Biochemist: The target is a single-stranded DNA-binding protein from Bacteroidales, possibly just one domain of it.

Target sequence: MKKFENTFAVSGFVGRDAEIRQFANTSVARFSMAVGRTEKSGDESTRISAFMNIEAWRKNEKAESFDILTKGSLITVEGHFKPEEWTDADGVKHNRVILVATRFYPTADKEQKAEKQEKES

Starting minibinder: QPDYEIFTVAEIFRNANLIGDYLDDDEAELMRFFLRRAMDAEDRGLIEVVFSRREAAAFKALIEIYRRRAQ

Here is the predicted structure of the unmutated complex.
Amino acid sequence: MKKFENTFAVSGFVGRDAEIRQFANTSVARFSMAVGRTEKSGDESTRISAFMNIEAWRKNEKAESFDILTKGSLITVEGHFKPEEWTDADGVKHNRVILVATRFYPTADKEQKAEKQEKES
Amino acid sequence: QPDYEIFTVAEIFRNANLIGDYLDDDEAELMRFFLRRAMDAEDRGLIEVVFSRREAAAFKALIEIYRRRAQ
């Protein structure tokens, strides 16, 4: 069986305090990140960004890690894409891609300076 | 009968809380699909979620796994 790569890593500012839901043995945090790129057109460059919705699951005893997921925090997220399909009552198929964070942590000082300057420019 | 079943958001959460400790990693991942659908509905102020017959059968299969393992 072939192994296919399915990972992402992004750094960016958290858009809103994470919404946290606790279940009996696990918790989920749902949050967004501003993810951007500088793109060039001829001699000009522009910064294009958008918010991406991300979810993270933790056992309840490890859910304190969610405390860093607050609006304005600069974090790095490592994770994978989870394809999801369902069929509605009318028989119509729907697809989406869930961004799942497996690791997340504050962005290092060196990276924080670079990212902060990009946001301000 | 219809090709779908309706579950309440509350019963999806209740079952997840009841059975979660008995699921392996793959089964827990499947449960997250149902939890995600229920949370989406709750965010929109809905109290019910519509599942296809196949989806409903998968959810019921998770409950049956719990019944066998919780002896």

Structural biologist: Every structure and outcome here is a computer prediction, with nothing measured at the bench.

Biochemist: What happens when the binder takes R32D, E42N and V50N together?

Structural biologist: R32 lies against target W57, E42 forms a salt bridge with target R21, and V50 touches target A89. The variant is predicted to bind far more weakly, and the model cannot place it reliably. Lost packing and charge pairing may both contribute.

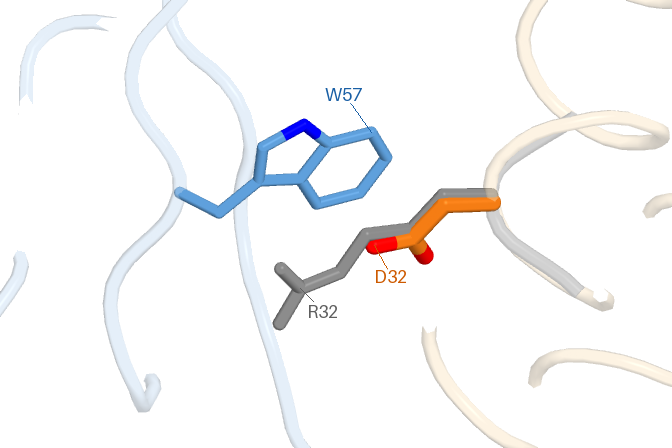
R32D near target W57, overlaid on the earlier design's pose, with the old side chain gray, the new one orange and target residues blue. In every panel, a dashed line is a polar contact in that particular model; the text follows the consensus of the predictions, so the two can differ.

Biochemist: And N17D, in the binder's first helix?

Structural biologist: N17 touches target F23 and A24 and hydrogen-bonds to the A24 backbone. Predicted binding is worse. D17 keeps only the A24 packing, and binder G20 and D21 lose their hydrogen bonds to target N25. Aspartate lacks asparagine's donor group, which may unsettle the fit against this loop.

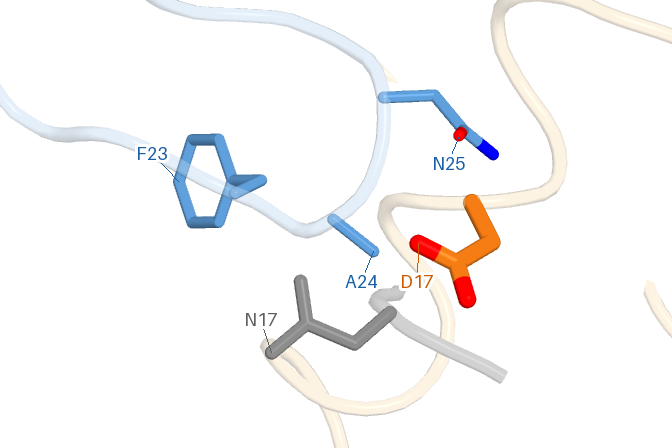
N17D with target F23, A24 and N25.

Biochemist: What about L35Y, in the second helix?

Structural biologist: L35 packs against target F23 and W57. With tyrosine, the model finds binding much less likely and settles on no dependable arrangement. A rigid ring with a hydroxyl may not fit beside those aromatics.

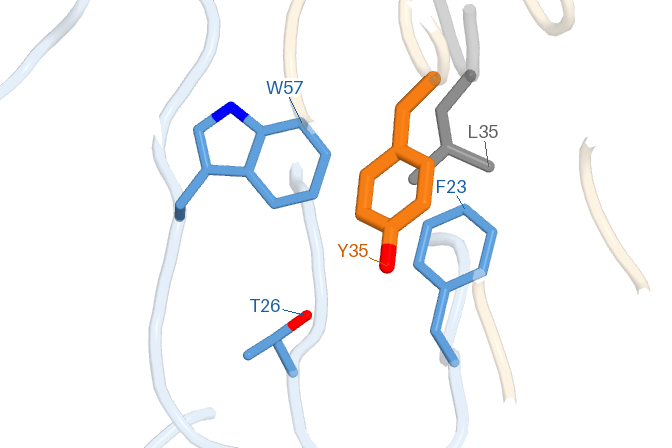
L35Y with target F23, T26 and W57.

Biochemist: How does E42W fare?

Structural biologist: It replaces the glutamate paired with target R21, and is a poorer predicted binder. Tryptophan only grazes R21, so it seems to offer little in place of the salt bridge, although binder D40 gains one with target R30.

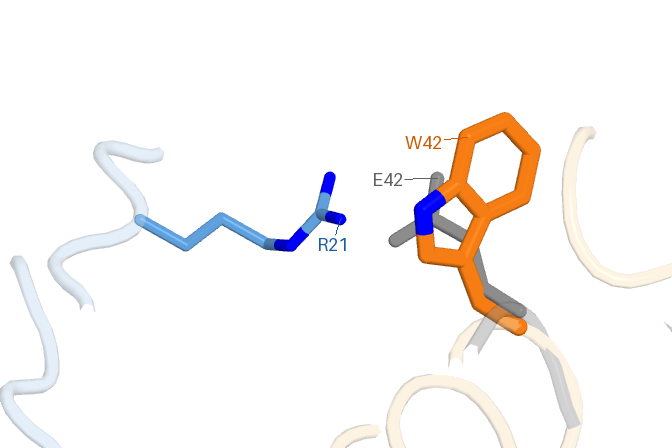
E42W with target R21.

Biochemist: Suppose we combine Y4K, E29F and E55S.

Structural biologist: Binder Y4 brushes target A89, E29 pairs with target K82, and the binder's E55 rests on target W86. Together the mutations are predicted to impair binding severely, leaving no trustworthy complex. Phenylalanine cannot replace the salt bridge, but the blame could lie with any of them.

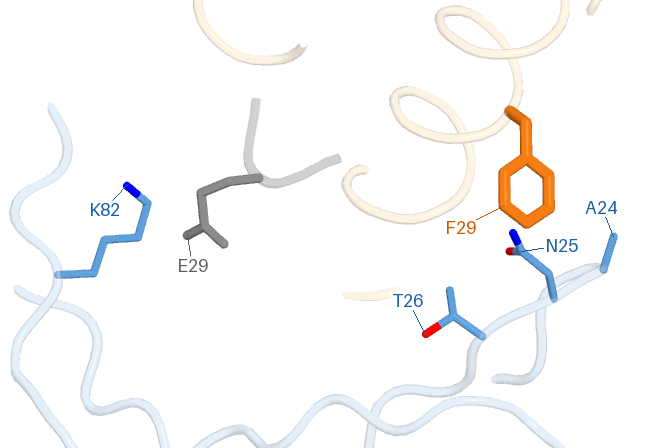
E29F overlaid on the earlier design's pose, with target A24, N25, T26 and K82.

Biochemist: And N17F with D40G and E42Q?

Structural biologist: N17 holds the target's F23–A24 loop, while D40 and E42 pair with target R96 and R21. This variant is predicted to bind much worse, with its position uncertain. It removes acidic partners for the arginines and puts glycine in a helix, so several causes are plausible.

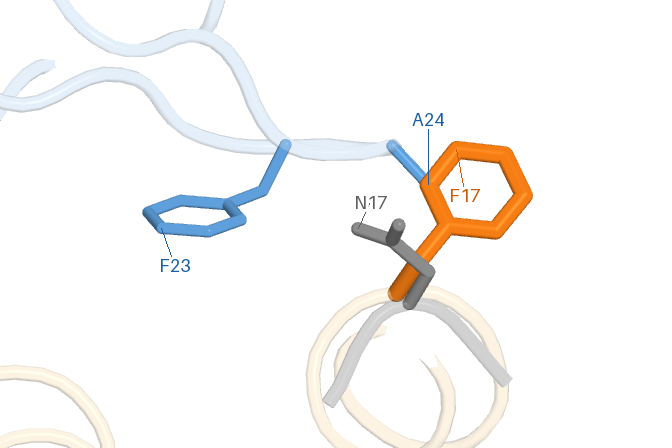
N17F overlaid on the earlier design's pose, with target F23 and A24.

Biochemist: What does V50I do?

Structural biologist: V50, on the binder's second strand, contacts target A89. The model rates the variant less likely to bind. Isoleucine still touches A89, but binder R36 loses its packing on target R96, and binder E55 on target W86. The extra methyl may nudge the interface.

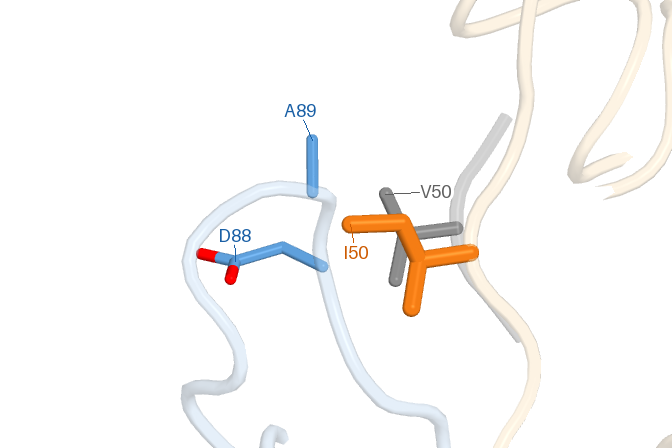
V50I with target D88 and A89.

Biochemist: What about D3N?

Structural biologist: D3 sits in a binder loop with no consistent target contact. The mutation is predicted to improve binding, and this becomes the working design. N3 makes no lasting contact either, and binder R36 stops packing on target R96, so the contacts don't explain the gain.

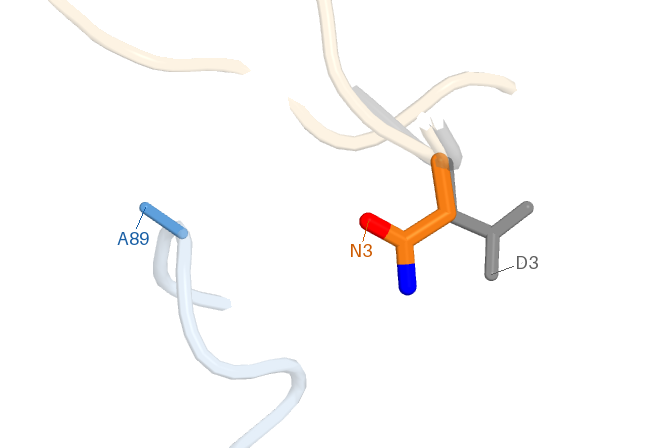
D3N with target A89.

Biochemist: With N3 in place, how does F33R compare?

Structural biologist: F33, in the second helix, packs against target E84 and W86. Arginine there is predicted to bind more weakly. It hydrogen-bonds to the target's E85 backbone but gives up that packing, suggesting that a ring against W86 is worth more.

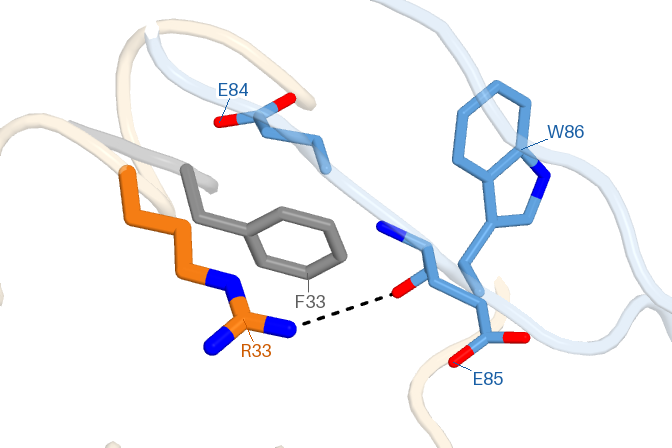
F33R with target E84, E85 and W86.

Biochemist: And F13N, back in the first helix?

Structural biologist: F13 lies against target R21 and F23. The variant is a far poorer predicted binder. N13 reaches only F23, and binder N17 loses its hydrogen bond to target A24. The broad ring probably supports this end of the interface in a way a small amide cannot.

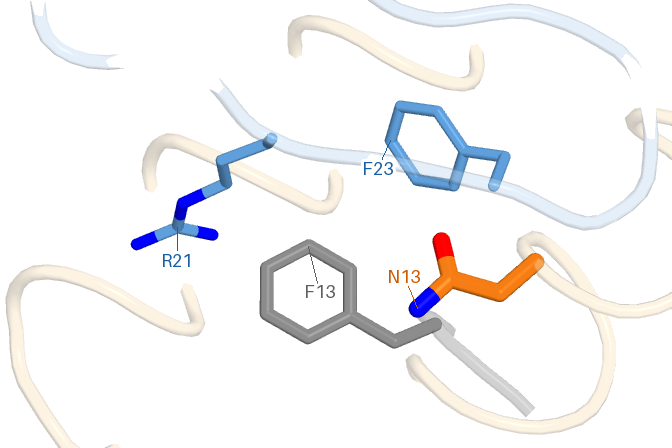
F13N with target R21 and F23.

Biochemist: What about F13Q?

Structural biologist: The same ring comes away from target R21 and F23, and predicted binding is again much worse. This time no credible docking emerges. A longer amide apparently cannot stand in for the aromatic surface either.

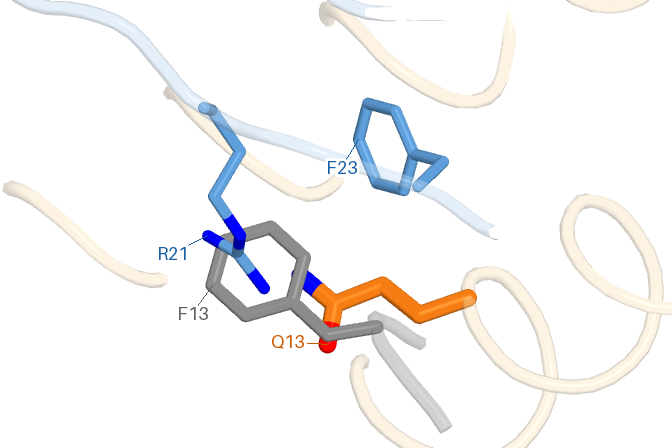
F13Q with target R21 and F23.

Biochemist: How does D40Q do?

Structural biologist: D40 forms the salt bridge with target R96. With glutamine, the design is far less likely to bind, by the model. Q40 merely skims target R96 and I98, and binder V50 leaves target A89. The negative charge seems important here.

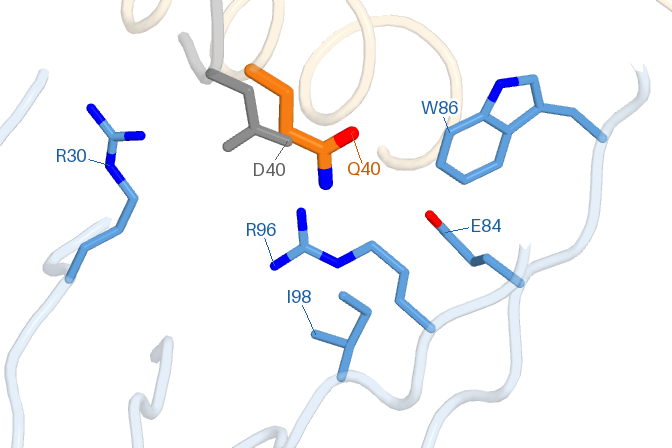
D40Q with target R30, E84, W86, R96 and I98.

Biochemist: And L35G?

Structural biologist: That removes the side chain resting on target F23 and W57. It is predicted to bind far more weakly, and the model finds no convincing placement. Glycine likely leaves a gap and loosens the helix. Taken with tyrosine, this suggests the site needs something of leucine's size.

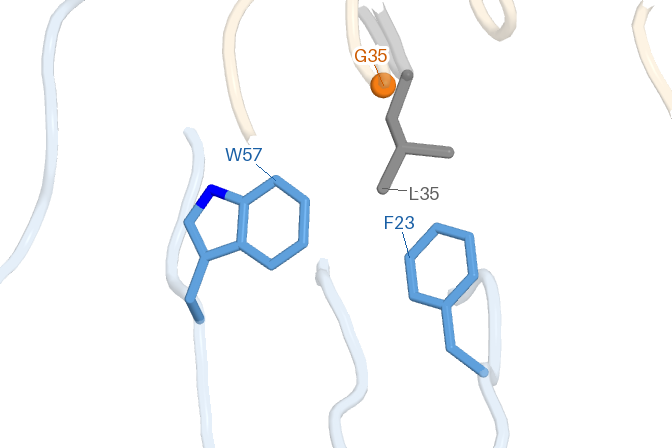
L35G with target F23 and W57.

Biochemist: What comes of Y4W, D21E and D43L together?

Structural biologist: Binder Y4 starts with little hold on target A89, and D21 hydrogen-bonds to target N25. D43 pairs with target R30, though near the like charge of target E19. The combination is predicted to impair binding greatly. W4 packs on A89, but E21 hardly reaches N25, and L43 only brushes E19 and R30. The lost polar contacts may outweigh the new packing, though no mutation is isolated.

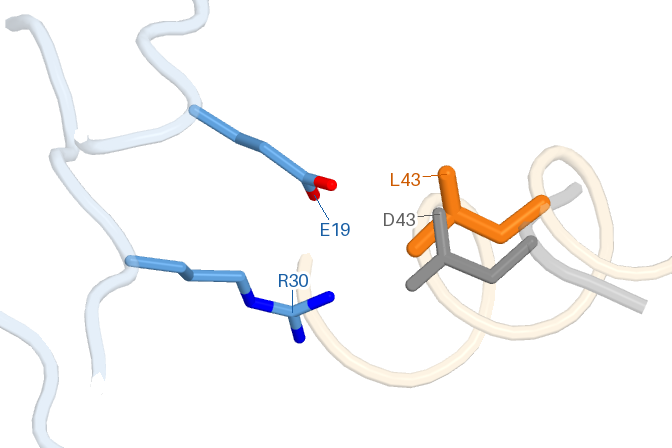
D43L with target E19 and R30.

Biochemist: What about D40E?

Structural biologist: It lengthens the acid paired with target R96. The variant is predicted to bind more tightly and becomes the working design. E40 keeps the salt bridge, and binder Y4 now packs on target A89. Glutamine has similar length without the charge, so the acid probably matters, with glutamate perhaps adding better reach or helix stability.

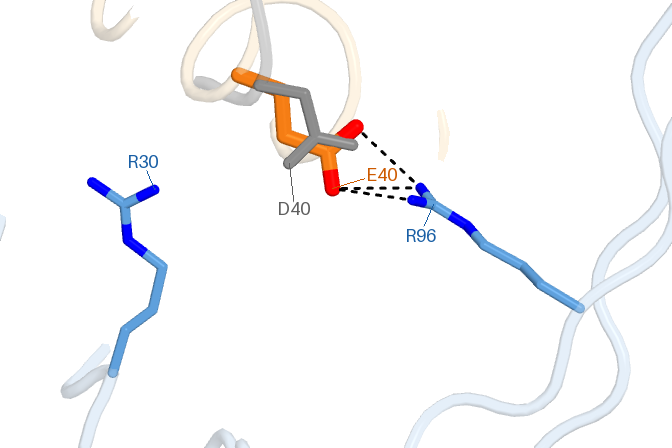
D40E with target R30 and R96.

Biochemist: On top of that, what do A16G, N17D and R32K give?

Structural biologist: Binder A16 has no regular contact, N17 engages target F23 and A24, and R32 lies on target W57. The result is a better predicted binder, and all three mutations enter the working design. G16 grazes F23, and K32 still packs on W57. D17 hydrogen-bonds to the A24 backbone, while the backbones of binder D17 and I19 bond to target N25, and I19 packs on target T26. Glycine may allow this new grip on the loop, but no single mutation can take credit, especially as N17D alone was predicted to bind worse.

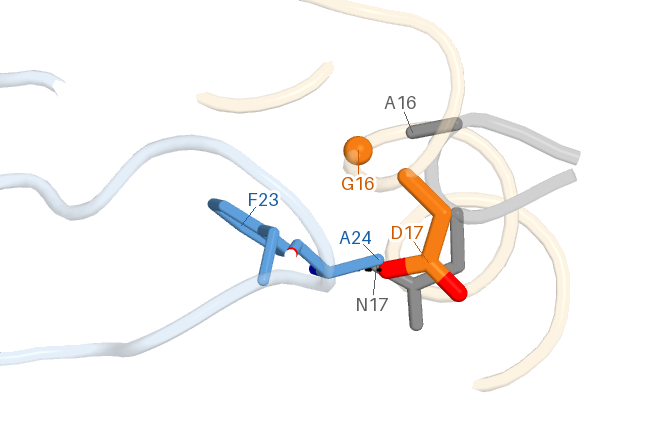
N17D and A16G with target F23 and A24.

Biochemist: How does E42W behave in this background?

Structural biologist: E42 still pairs with target R21. Predicted binding is essentially unchanged, so the working design keeps glutamate. W42 only brushes target R21 and R30, while binder E29 regains packing on target K82 and binder F13 loses target F23. The salt bridge's value seems to depend on context, and the contacts don't clearly say why.

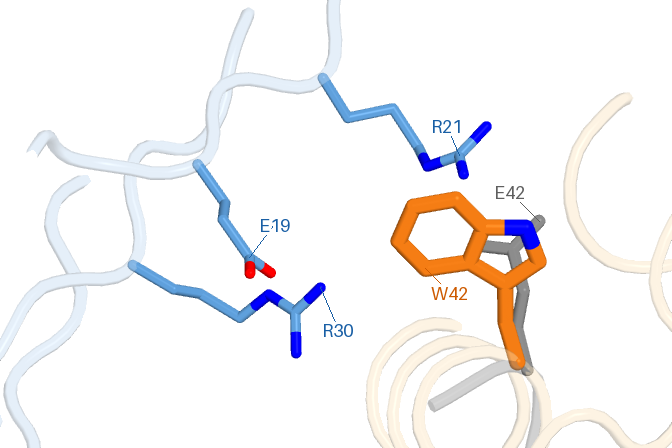
E42W with target E19, R21 and R30.

Biochemist: Which design comes out best overall?

Structural biologist: The one carrying D3N, A16G, N17D, R32K and D40E. It is predicted to bind far better than the start, with a confidently modelled interface.

Its sequence is: QPNYEIFTVAEIFRNGDLIGDYLDDDEAELMKFFLRRAMEAEDRGLIEVVFSRREAAAFKALIEIYRRRAQ

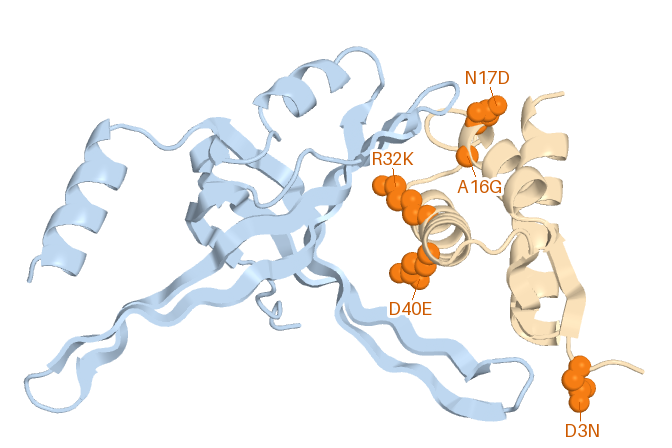
The whole final complex, with the target pale blue, the binder pale orange and side chains that differ from the start as orange spheres.

Biochemist: So what does this target want from a binder?

Structural biologist: The predictions favor nonpolar packing on its exposed aromatics: binder F13 against target R21 and F23, L35 against F23 and W57, and F33 against W86. Binder K32 also covers target W57, and M39 touches target V28 and R30.

Around that, they favor complementary charges, most clearly glutamate at binder position 40 facing target R96. Binder E29, E42 and D43 pair with target K82, R21 and R30, and binder R36 with target E55 and E84, though these pairs are less well tested and E42's value varies. Binder D17 and I19 hold the target's A24–T26 loop, with D17 favored only alongside G16 and K32. Asparagine at binder position 3 is preferred for reasons that remain unclear.

They argue against amides at binder positions 13 and 40, glycine or tyrosine at 35, arginine at 33, and even the small step from valine to isoleucine at 50.